# Designing a minibinder for the Allobaculum SIMPL domain-containing protein

Target: MTSVVLKTEAQKTLVCDSMEISLTIKCEGLSMQASLHRLQECSDQLMASMENAGIDPNSFSLCDIDSAAQDNPPKQRAMAKLKVRGRFDHEQLCRLWQIITAASFPVEISLSFSCDKTEETFAALEDEALRMASKRASAMGAQLGEANVSCREIEFERAEDGAGNGGLIACEAKPAEEIVSGYLAFAARPYKTLCVKAQSRWELNNE

Starting binder: GKYKFDSPEEKKEVKKVLKKVLEQVAKRLGIEDPQEILKNPAVIRFIFAFVRGEFASAEEFRDAIIRELAKERGIELPN

In silico complex, binder last:
Amino acid sequence: MTSVVLKTEAQKTLVCDSMEISLTIKCEGLSMQASLHRLQECSDQLMASMENAGIDPNSFSLCDIDSAAQDNPPKQRAMAKLKVRGRFDHEQLCRLWQIITAASFPVEISLSFSCDKTEETFAALEDEALRMASKRASAMGAQLGEANVSCREIEFERAEDGAGNGGLIACEAKPAEEIVSGYLAFAARPYKTLCVKAQSRWELNNE
Amino acid sequence: GKYKFDSPEEKKEVKKVLKKVLEQVAKRLGIEDPQEILKNPAVIRFIFAFVRGEFASAEEFRDAIIRELAKERGIELPN
Repeated sequence: MTSVVLKTEAQKTLVCDSMEISLTIKCEGLSMQASLHRLQECSDQLMASMENAGIDPNSFSLCDIDSAAQDNPPKQRAMAKLKVRGRFDHEQLCRLWQIITAASFPVEISLSFSCDKTEETFAALEDEALRMASKRASAMGAQLGEANVSCREIEFERAEDGAGNGGLIACEAKPAEEIVSGYLAFAARPYKTLCVKAQSRWELNNE
Repeated sequence: GKYKFDSPEEKKEVKKVLKKVLEQVAKRLGIEDPQEILKNPAVIRFIFAFVRGEFASAEEFRDAIIRELAKERGIELPN
């Protein structure tokens, strides 16, 4: 009778089909009232630009308003954050990027990608890692003259890697060629890789 | 108005009142998800005005939102 420990792994890269877009508008002024008023004007302009480009501004939800004052030199800053969650739509995102880079005020954009098949895929990868271990244990049994193979213990470890987890991309006024490069890096990451590592203990014997 | 948005304490109070008002509006109009209120451009403009202190009270702010949303949804409000 022989006891073996096998380490197997399986992985799969998913194309994420959902995204959360976060837009942050930042304004400065000589007073807090002026900054907050300017913030509303910028928000109105952004929403009008989205509507003109065929992006539904009602899909964005206001999730934060904040302010900060600086004493030396005196600066009054105001910020608003808008969010939307939906299906990844490259064309819509490209139009939004063009609006933001053409705006006369700073707008930061960030993306978070997700995939609704993550749990289903992990389960399938666990099955695959176990199947690989069973195949190896059986082959070892045949080589050692041990006809019976049984799994006594198994542990799984799940891991995720890639762009689908809270990537933050800040958009700032920049030269045009840097803006295009930033968009390509920004939009090129709707993938994530799921990995399952399995460690299993097998007993090999002759019945 | 009564509300200011300068100190951390004032901002926290304004945000606390805003959350309560949105919950009251959702309950009054039968809106299942209060987050839907935050998507309305007219409501967003009222929120900016509230943060600037342009409403005399939380009740005035709340009633402005209720009136606007009821109009958009075709709901007739009692006097």

All structures and binding outcomes here are computational predictions, not measurements.

## The polar contacts and helix 3

The first variant makes two swaps in the binder, K to R at position 15 and R to S at position 52. Next to the parent (the best design so far, here the starting one), it is predicted to bind worse.

In the parent, K15 in helix 1 forms a salt bridge with target D64 and hydrogen-bonds to the backbone of target I65. R52 in helix 3 lies against the target's L36 and H37 and hydrogen-bonds to its Q40 and, through backbone, its Q33. The variant has no reliable pose. Serine gives up most of arginine's reach, while arginine keeps lysine's charge in a different shape, so either swap could be responsible.

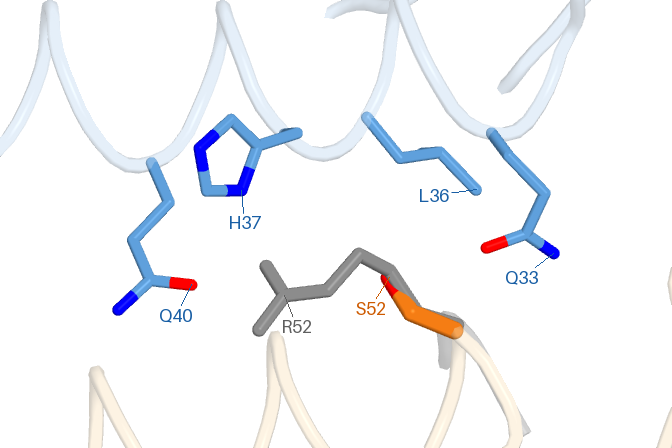
R to S at position 52, overlaid on the parent's pose near target Q33, L36, H37 and Q40, with the old side chain gray, the new one orange and target residues blue. Here and below, any dashes link polar atoms that lie close in one sampled model; a bond that most other predictions lack is treated as absent in the text.

Where K goes to E at position 11, the binder's predicted affinity slips. K11, also in helix 1, pairs with target D66 and hydrogen-bonds to the backbone of target S67. The variant's placement is uncertain, but glutamate would put one negative charge beside another and could not donate that hydrogen bond, which likely explains the decline.

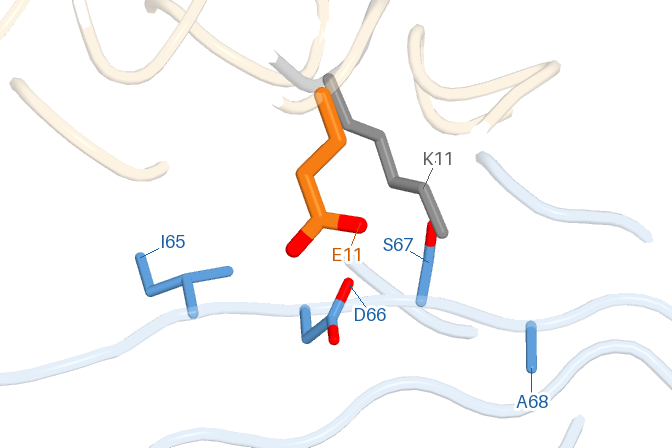
K to E at position 11, overlaid on the parent's pose beside target I65, D66, S67 and A68.

On this prediction, I to V at position 47 would make binding much stronger. This helix 3 residue rests on target L62 both before and after the swap, and binder Q35 gains a backbone hydrogen bond to target S61. Valine is still hydrophobic but one carbon smaller, which may let the binder settle better against that strand. This variant becomes the parent.

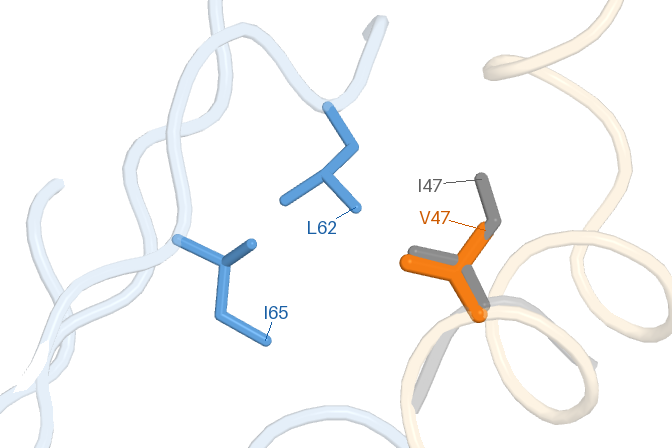
I to V at position 47, with target L62 and I65.

## Helix 1 and helix 4

Relative to the parent, E to K at position 10 together with E to Q at position 68 leaves the predicted association about the same. Neither position, in helices 1 and 4 respectively, holds a steady contact with the target before or after. Binder R52 loses its backbone hydrogen bond to target Q33 at no evident cost. The parent stays.

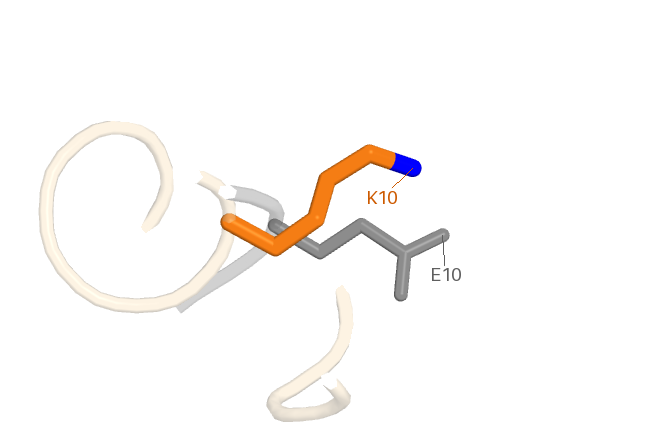
E to K at position 10, with no target residue close enough to draw.

In the variant with K to E at position 15, the modelled bond with the target is far weaker than in the parent. No dependable pose emerges. As at position 11, a lysine that pairs with an aspartate, here target D64, becomes an acid. Repulsion and the loss of the hydrogen bond to the target's I65 backbone are the probable causes.

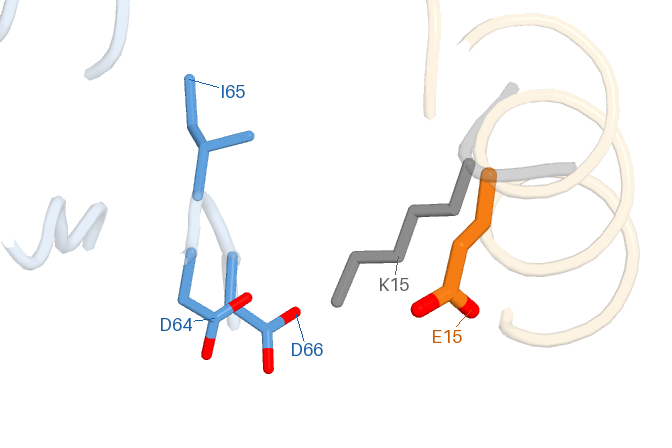
K to E at position 15, overlaid on the parent's pose beside target D64, I65 and D66.

Two swaps are made in helix 1: E to K at position 10 and V to A at position 17. The predicted outcome for binding is an improvement. Neither position steadily touches the target in either form, and binder R52 again loses its backbone bond to target Q33, so the contacts do not explain the gain. K10 brought no benefit alongside Q68, which hints at A17, but neither swap is tested alone. Both carry forward into the new parent.

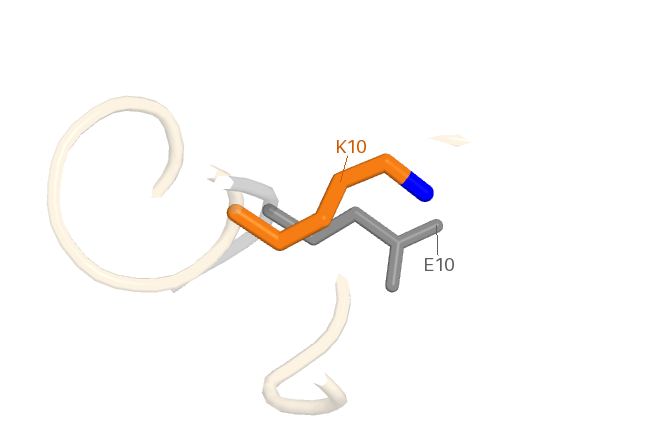
E to K at position 10, with no target residue within drawing range.

Next to that parent, a variant with K to E at position 11 and K to S at position 15 is predicted to bind far worse. It removes the lysines that pair with target D66 and D64, and it cannot be docked with confidence. E11 is already unfavorable alone, so the share due to S15 is unknown, although serine is uncharged and probably too short to stand in for lysine.

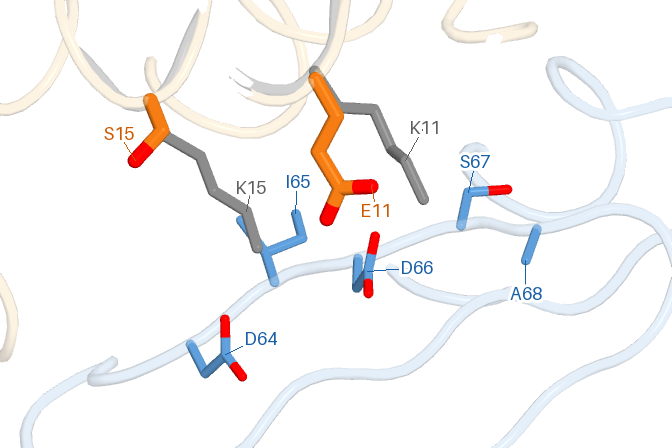
K to E at position 11 and K to S at position 15, overlaid on the parent's pose along target D64 to A68.

## Around helices 2 and 3

Where Q goes to T at position 35 and L to A at position 38, predicted affinity falls steeply. These helix 2 residues hold the target's S61–L62 strand. Q35 hydrogen-bonds to S61 and to the backbone of L62, while L38 leans on L62 and forms a backbone-to-backbone bond with it. The variant's binding mode is unresolved. Threonine has less reach than glutamine and alanine offers little packing surface, so both could loosen this grip.

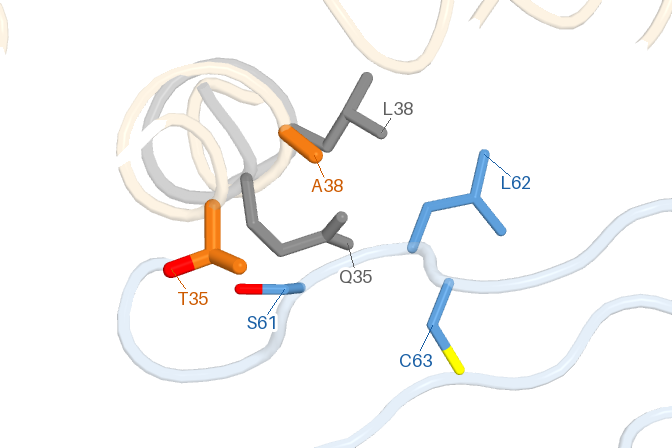
Q to T at position 35 and L to A at position 38, with target S61, L62 and C63.

On this prediction, L to I at position 18 would make binding essentially no different. Neither side chain makes a lasting target contact from this helix 1 position, and the swap preserves size and hydrophobicity. It is not kept.

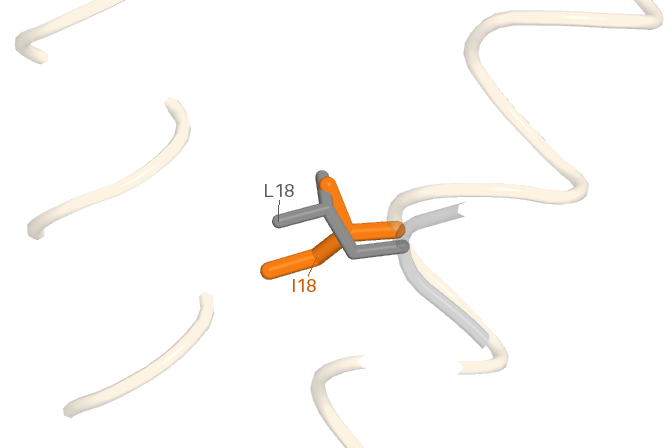
L to I at position 18, with no target residue near enough to show.

Relative to the parent, V to T at position 47 with R to L at position 52 greatly weakens the predicted association. In the parent, V47 sits on target L62, and R52 lies along the target's Q33, L36 and H37, hydrogen-bonding to its H37 and Q40. The variant has no trustworthy pose. Threonine brings a hydroxyl to a hydrophobic contact, and leucine removes side-chain hydrogen bonding from a partly polar one. Either mismatch could account for the loss.

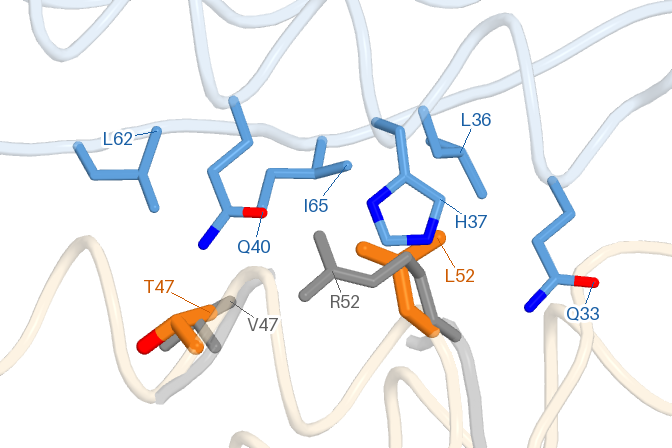
V to T at position 47 and R to L at position 52, with target Q33, L36, H37, Q40, L62 and I65.

In the variant with V to A at position 51 and E to P at position 76, the modelled bond with the target is stronger than in the parent. V51 in helix 3 packs against target L36 and I65, whereas A51 only grazes these and target M32. Binder K4 and F5 now reach M32, while binder R52 loses its hydrogen bond to target H37. The smaller residue may make room for the binder's N-terminal loop to close in. Position 76, in a loop, has no steady target contact either way, but proline could stiffen the chain, so the credit cannot be divided. Both swaps enter the parent.

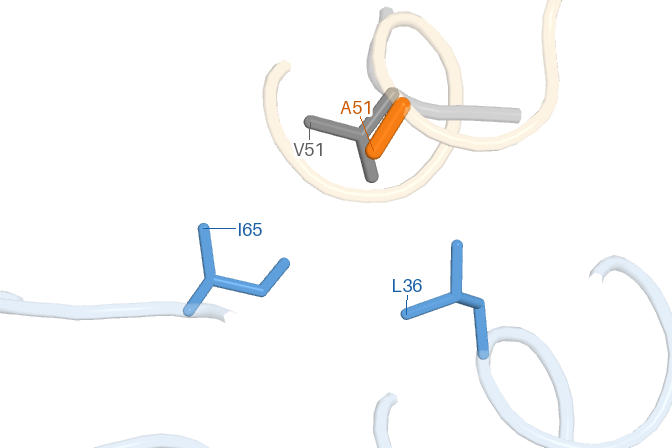
V to A at position 51, with target L36 and I65.

## The loops and the remaining helical surface

One swap is made in the loop after helix 3: F to Y at position 55. The predicted outcome for binding is no real change. Neither ring engages the target steadily, and added packing of binder R45 on target D44 brings no evident benefit. The parent keeps F55.

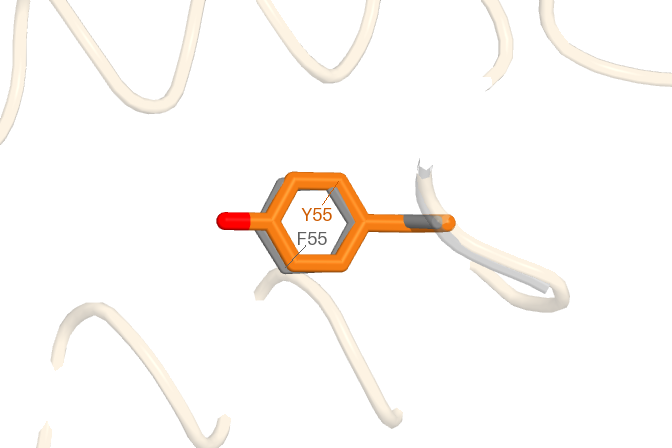
F to Y at position 55, with no target residue close enough to draw.

Next to the parent, the variant with V to T at position 14 and P to S at position 78 is expected to bind far worse. Neither V14 in helix 1 nor P78 in the tail has a steady target contact, and the variant lacks a convincing pose, so contacts offer no explanation. One possibility is that a polar residue at 14 unsettles the helix carrying K11 and K15, but the tail swap cannot be ruled out.

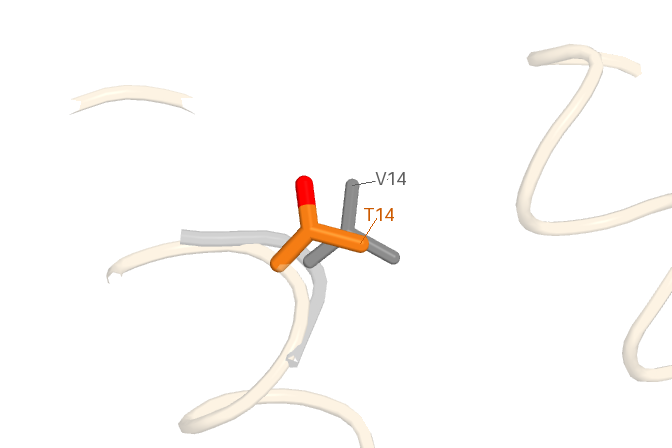
V to T at position 14, with no target residue within drawing range.

Where K goes to G at position 4, predicted affinity is roughly preserved. K4 touches target M32 from the N-terminal loop. Glycine gives up that contact, but binder D6 takes it over, suggesting that the loop can cover M32 in more than one way. The parent is unchanged.

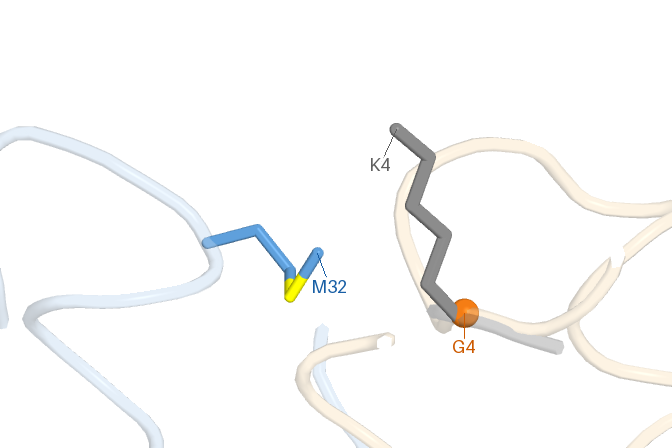
K to G at position 4, with target M32.

On this prediction, A to S at position 64 would make binding much weaker. This helix 4 position has no steady target contact with either residue. The variant even adds packing, of binder R45 on target D44 and binder V47 on target I65, so the contacts do not account for the drop. Serine is more polar and less helix-favoring than alanine and may disturb the binder's own fold.

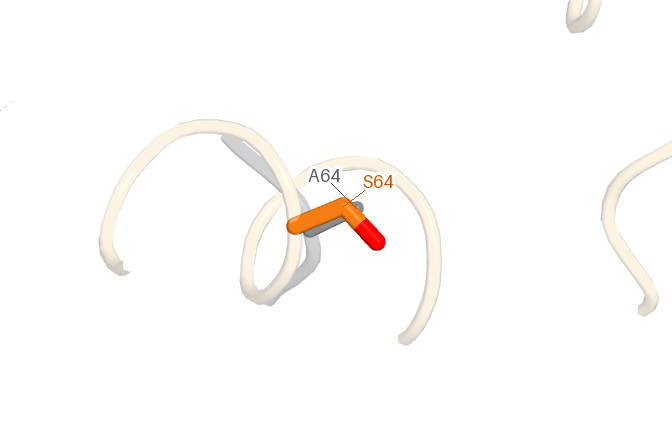
A to S at position 64, with no target residue near enough to show.

Relative to the parent, K to V at position 15 sharply weakens the predicted association. The variant's position on the target is uncertain. Valine can neither pair with target D64 nor offer a side-chain hydrogen bond to the target's I65 backbone. Since a neutral residue fares badly just as glutamate does, losing lysine's interactions seems costly even without charge repulsion.

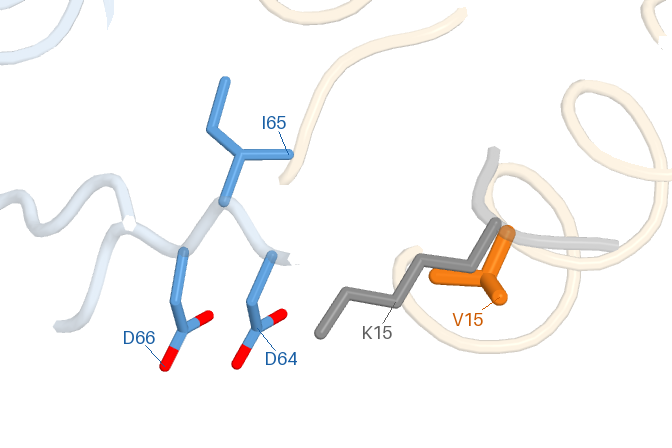
K to V at position 15, overlaid on the parent's pose beside target D64, I65 and D66.

## What the target asks of a binder

The best design is the last parent, which carries E to K at position 10, V to A at 17, I to V at 47, V to A at 51 and E to P at 76. It has a confidently modelled interface and is predicted to bind far better than the starting binder.

Final binder: GKYKFDSPEKKKEVKKALKKVLEQVAKRLGIEDPQEILKNPAVIRFVFAFARGEFASAEEFRDAIIRELAKERGIPLPN

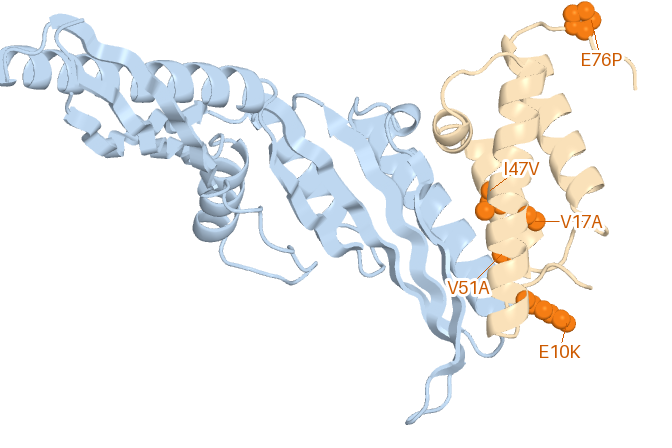
The final complex, with the target pale blue, the binder pale orange and side chains that differ from the start as orange spheres.

The predictions favor lysines at binder positions 11 and 15, facing the target's acidic D66 and D64 and its neighboring backbone. Every variant that replaces either does worse. They also favor keeping binder Q35 and L38 on the target's S61–L62 strand, and a long hydrogen-bonding residue like R52 by target Q40, although these three are changed only in paired swaps.

On the hydrophobic surface, the predictions favor modest nonpolar side chains: valine over isoleucine at position 47, against target L62, and possibly alanine at 51. Other contacts in the final model go untested. Binder F48 covers the target's L39, Q40, S43, I65 and A80, and binder F5 spans its M32, L36 and I65 to S67. Binder K39, P41 and I44 meet the target's N58 to L62 stretch and M47, and binder R45 forms a salt bridge with target D44.

The predictions argue against acids at positions 11 and 15, valine at 15 and serine at 64, and less certainly against threonine at 14 or 47. Positions 4, 18 and 55 tolerate the swaps tried, but a lack of target contact does not make a position safe to change.